Researcher: The target is an LXG domain-containing protein from Paenibacillus, possibly a single domain of it.

Target sequence: MFGLSRANNDVKSLEAAQELLSALETLKGRLNTAFKDRVIDTGYYQSVRADTHSIEQTLRTFALHHERSYNRSVGFVERMQQQQPKGMLSK

Starting minibinder: MSDDEKYLKRLKKKLKLLIEAKDITKEKKKRVKKNKDFIESNGGDDPEDLAAELQKIIDLLDKMIKFLKKMIKEVEEEIDDEDDKKKKKKKKD

Modeller: Every structure and outcome here is computed, with effects judged by a predicted interface score and none confirmed by experiment.

Researcher: What does D37Q do in the binder's first helix?

Modeller: It ranks worse than the starting design. D37 has no consistent contact with the target, and the variant cannot be placed with confidence, so the contacts offer no explanation.

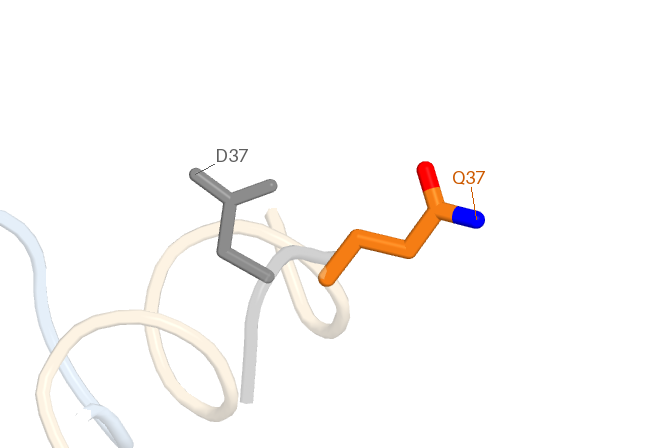
Close-up of D37Q overlaid on the earlier pose, with the old side chain gray, the new one orange and no target residue, blue in these views, near enough to draw. In every panel, a dashed line is a polar contact in that particular model; the text counts only contacts that most of the models share.

Researcher: And F38V+E74Y, with an edit in each helix?

Modeller: That is inferior to the start by the score. Binder F38 makes no lasting contact, and E74 only grazes target N9. The new pose is uncertain, and neither edit can be singled out.

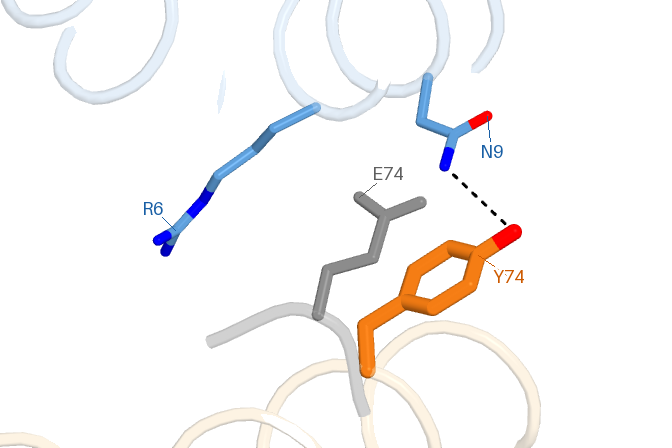
Close-up of E74Y with target R6 and N9.

Researcher: How does K14D, in the first helix, fare?

Modeller: The modelled interface improves, making this the running best. K14 lies against target H65, whereas D14 rests on target F62. Binder Y7 also gains a hydrogen bond to target D10 and packs against H66. A short acidic side chain may suit this histidine-bearing patch better than a long basic one.

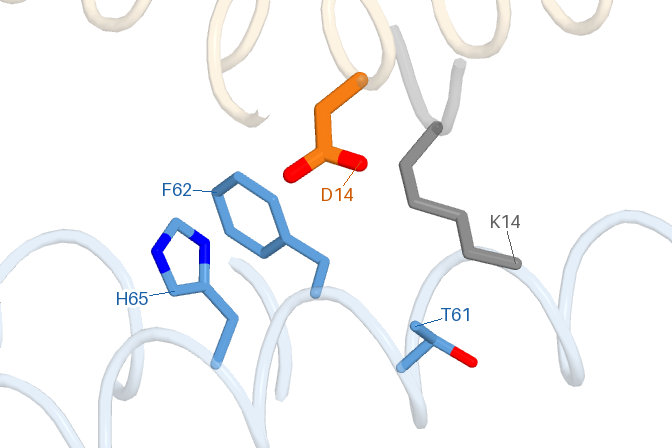
Close-up of K14D with target T61, F62 and H65.

Researcher: What if we add D4S, near the binder's N-terminus?

Modeller: It ranks worse than the running best. D4 forms a salt bridge with target R6, while serine only brushes M1 and R6. Binder Y7 also loses its packing on target H66, and binder F67 on target S13. The charge pair probably helps hold this end in place.

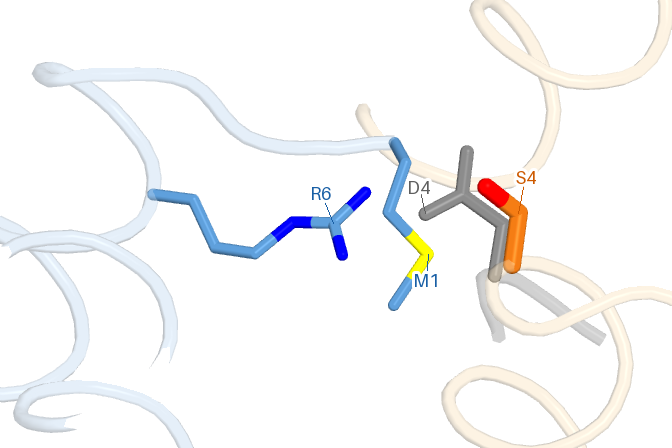
Close-up of D4S with target M1 and R6.

Researcher: What about L50Y, in the second helix?

Modeller: The modelled interface deteriorates sharply. L50 sits against target L31, and tyrosine leaves no reliable pose. Its ring may fit poorly in this nonpolar spot.

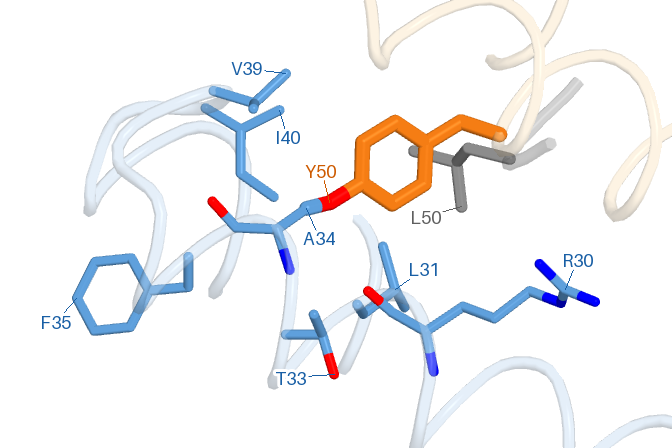
Close-up of L50Y with target residues including R30, L31, A34 and I40.

Researcher: And L50M?

Modeller: That also ranks far worse, with no trustworthy pose to compare with leucine's contact on target L31. Methionine is nonpolar too, so I infer that leucine's branched shape matters as well.

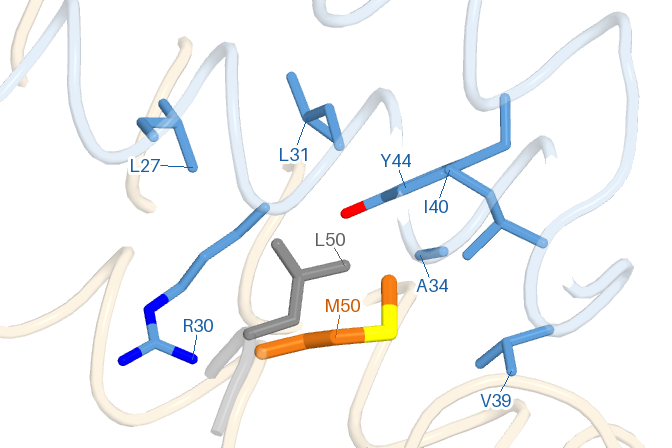
Close-up of L50M overlaid on the earlier pose, with target residues including L27, L31, I40 and Y44.

Researcher: What happens with R10N+A21Q, both in the first helix?

Modeller: The pair is far superior by the score and joins K14D in the running best. N10 lies against target H65, as R10 does. A21 only packs on target I55, but Q21 also reaches T58 and hydrogen-bonds to T58 and to the side chain and backbone of S54. Binder Y7 gains a hydrogen bond to target H66 and contact with S69, and binder L18 meets T58, though binder I24 leaves target D51. Glutamine's amide plausibly suits those hydroxyls, but neither edit appears alone, so the credit stays shared.

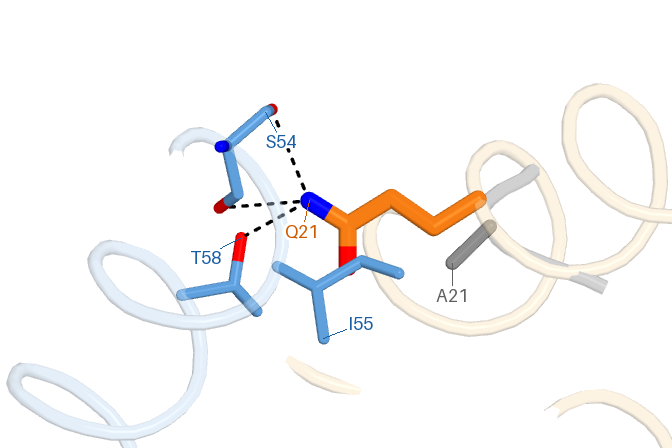
Close-up of A21Q with target S54, I55 and T58.

Researcher: Does E78D, in the second helix, change anything?

Modeller: The ranking is essentially unchanged, so the running best keeps E78. Both acids form a salt bridge with target R6, which suggests either length will serve.

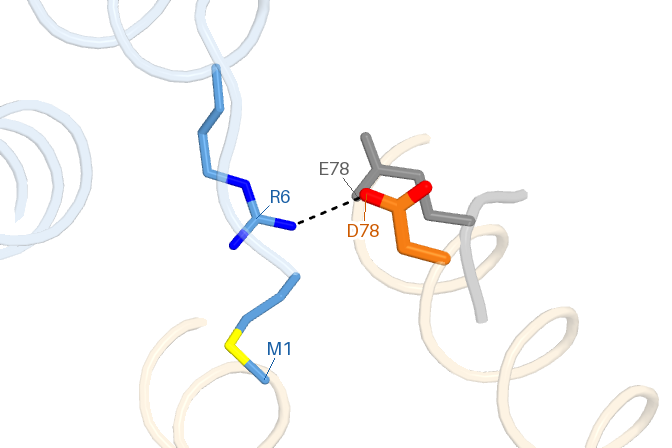
Close-up of E78D with target M1 and R6.

Researcher: How about I39D, in the first helix?

Modeller: It is predicted to destabilize the complex substantially. I39 only skims target loop residues R38 and V39, and the aspartate variant has no dependable pose. Such light contact hardly explains the loss, though a charge here might disturb the binder's own fold.

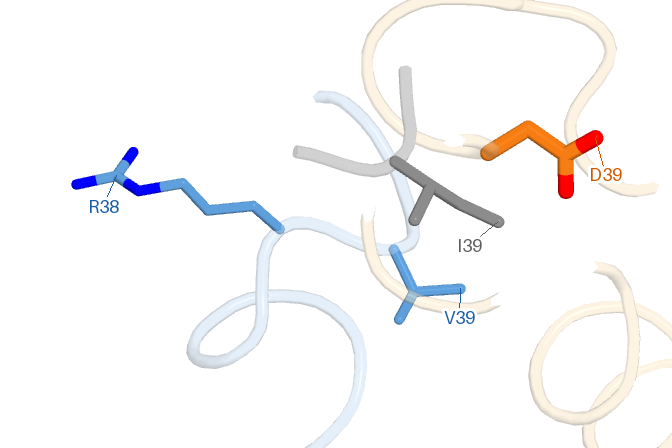
Close-up of I39D with target R38 and V39.

Researcher: What does L50Y do now that the binder carries R10N+A21Q?

Modeller: It again ranks far worse. Leucine's packing on target L31 gives way to an uncertain pose, so the gains elsewhere apparently cannot compensate.

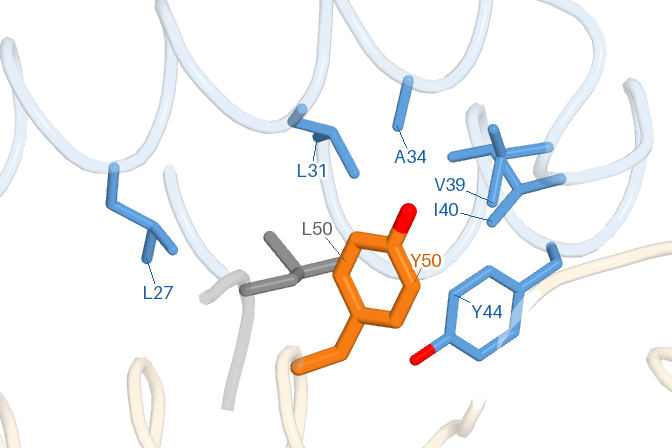
Close-up of L50Y with target residues including L27, L31, I40 and Y44.

Researcher: And L18V, in the first helix?

Modeller: The modelled interface deteriorates markedly. L18 rests on target T58, while valine keeps no stable contact. Binder Y7 loses its hydrogen bond to target H66, and binder M64 loses target A16 and A17. Valine is shorter and less favorable in helices, and either property could unsettle the surrounding packing.

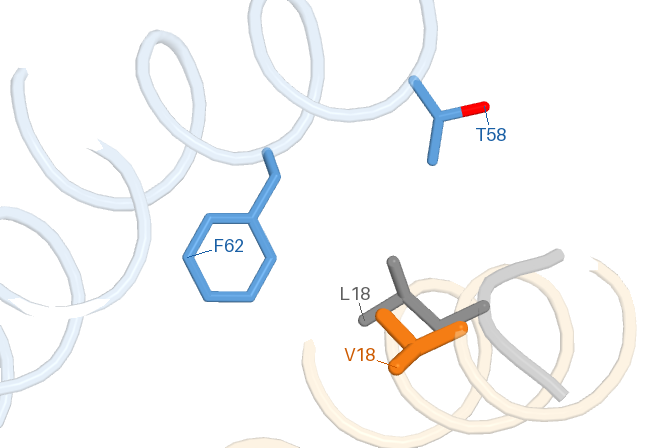
Close-up of L18V with target T58 and F62.

Researcher: What comes of L60K, in the second helix?

Modeller: It is superior by the score and is carried forward into the running best. L60 packs on target E19 and L20, and lysine keeps both while adding A23. Its hydrocarbon stem can stand in for leucine, and its charge may suit nearby E19, although no salt bridge appears.

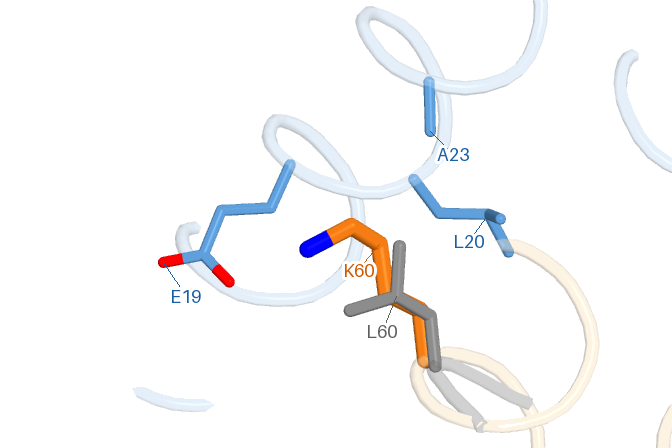
Close-up of L60K with target E19, L20 and A23.

Researcher: And E5Q+E78D together?

Modeller: They rank about level with the running best and are not kept. Binder position 5 has no persistent target contact with either side chain, and D78 preserves the salt bridge to target R6.

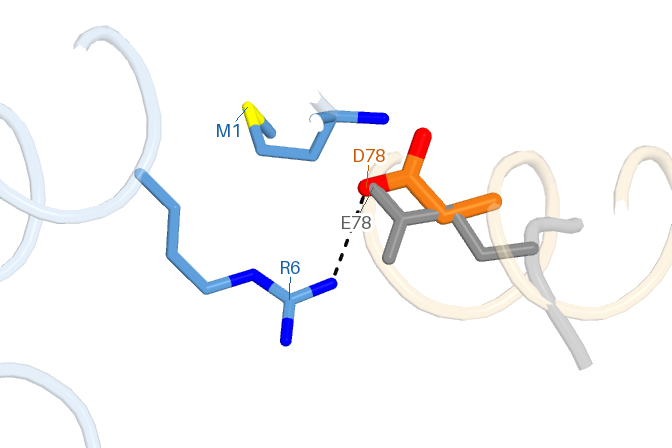
Close-up of E78D with target M1 and R6.

Researcher: How does K28Y, in the first helix, compare?

Modeller: It is far inferior by the score. K28 packs against target Y44, S47 and V48, hydrogen-bonds to S47, makes a backbone hydrogen bond with Y44 and forms a salt bridge with D51. With tyrosine the pose is unreliable. A rigid, neutral ring probably cannot replace lysine's flexible stem and charged tip.

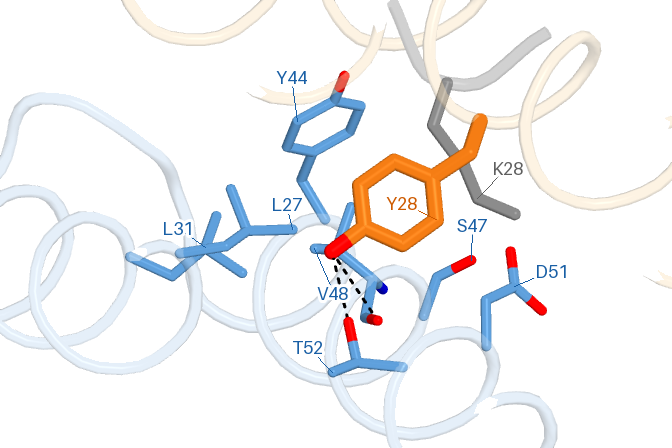
Close-up of K28Y with target residues including Y44, S47, V48 and D51.

Researcher: What about histidine at position 50, L50H?

Modeller: It ranks far worse. L50 packs on target L31 and I40, whereas histidine only grazes L27, L31 and Y44. Binder I24 regains target D51, but binder Q21 loses its hydrogen bonds to T58 and the S54 backbone, and K28 its backbone hydrogen bond with Y44. Taken with tyrosine and methionine, this suggests that leucine's close fit helps seat the whole binder.

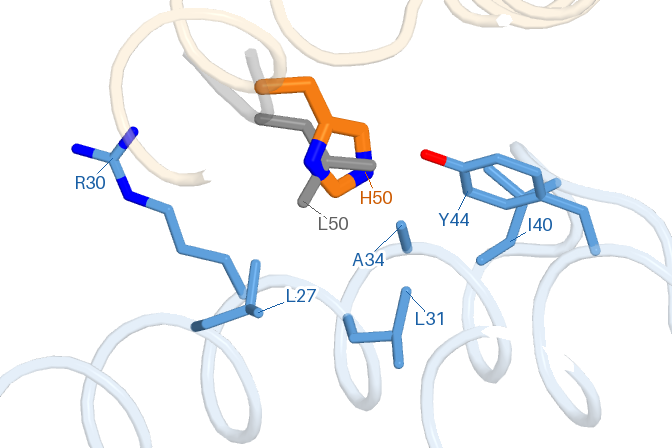
Close-up of L50H with target residues including L27, L31, I40 and Y44.

Researcher: And the combination K28Y+F67Q?

Modeller: It is predicted to destabilize the complex greatly. In the running best, K28 has its network around target Y44 and D51, and F67 lies on target N9 and K12. The variant's placement is uncertain. K28Y alone already brings a large loss, so this says little about F67Q.

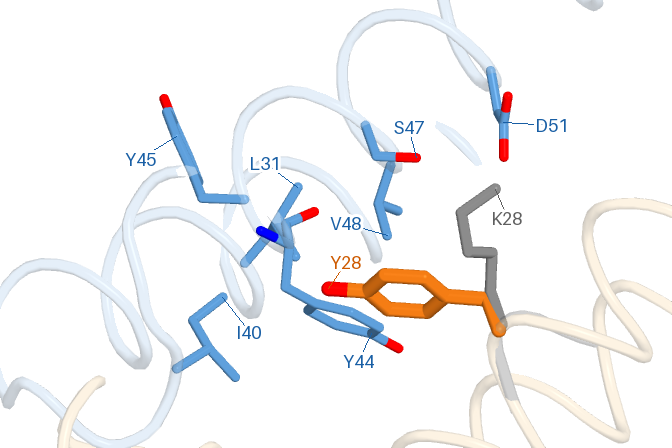
Close-up of K28Y overlaid on the earlier pose, with target residues including Y44, S47, V48 and D51.

Researcher: What does D14N do?

Modeller: The modelled interface deteriorates. In the running best, D14 packs on target F62 and hydrogen-bonds to H65, and asparagine retains only the packing. Binder Y7 picks up target H65, while binder Q21 loses its packing on T58. Since aspartate outranks both lysine and the similarly sized asparagine, its negative charge probably matters.

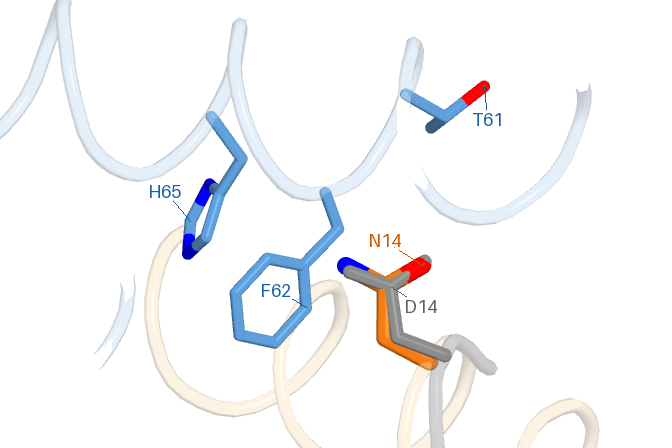
Close-up of D14N with target T61, F62 and H65.

Researcher: And I57W, in the second helix?

Modeller: It ranks far worse. I57 sits against target L20, A23 and L24, and tryptophan keeps these while reaching L27 and I55. Binder Y7 gains packing on target H66, and binder I24 on D51. However, binder D14 loses its hydrogen bond to H65, and binder L18 loses T58 and F62. The large ring may pry the first helix out of position, outweighing its added local contact.

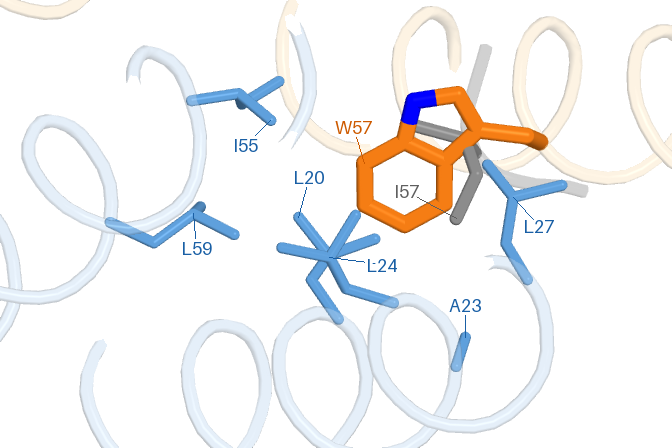
Close-up of I57W with target L20, A23, L24, L27, I55 and L59.

Researcher: Which design is best overall?

Modeller: The one carrying R10N+K14D+A21Q+L60K. It ranks far better than the start, and its interface is predicted with confidence.

Its sequence is: MSDDEKYLKNLKKDLKLLIEQKDITKEKKKRVKKNKDFIESNGGDDPEDLAAELQKIIDKLDKMIKFLKKMIKEVEEEIDDEDDKKKKKKKKD

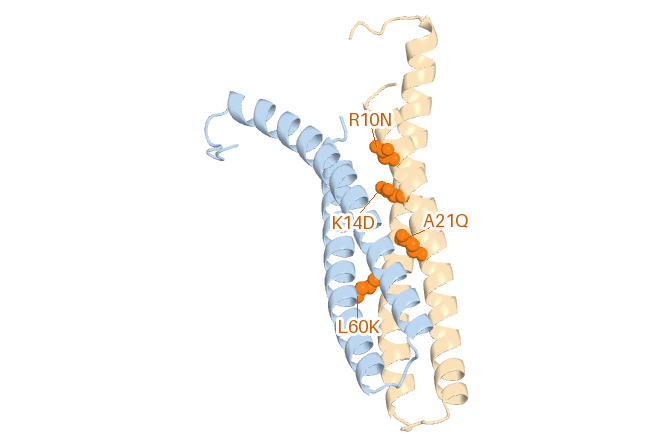
The whole final complex, with the target pale blue, the binder pale orange and side chains that differ from the start as orange spheres.

Researcher: So what does this target want from a binder?

Modeller: The predictions favor well-fitted nonpolar side chains along its hydrophobic face: binder L50 against target L31 and I40, I57 against L20, A23 and L24, and L18 against T58 and F62. Binder L54, L61, M64 and L68 extend that surface, though no edit probes them.

Around this core, they favor matched polar partners: binder K28 for target S47 and D51, D14 for H65, lysine at 60 beside E19, and acids at 4 and 78 for R6, with either acid serving at 78. Binder Q21, which hydrogen-bonds to target S54 and T58, is favored in combination with N10.

They disfavor aromatic rings at binder positions 28, 50 and 57, methionine at 50, valine at 18, aspartate at 39, and removing the charge at 4 or 14. Even positions with little or no target contact, such as 37 and 39, can be costly to change.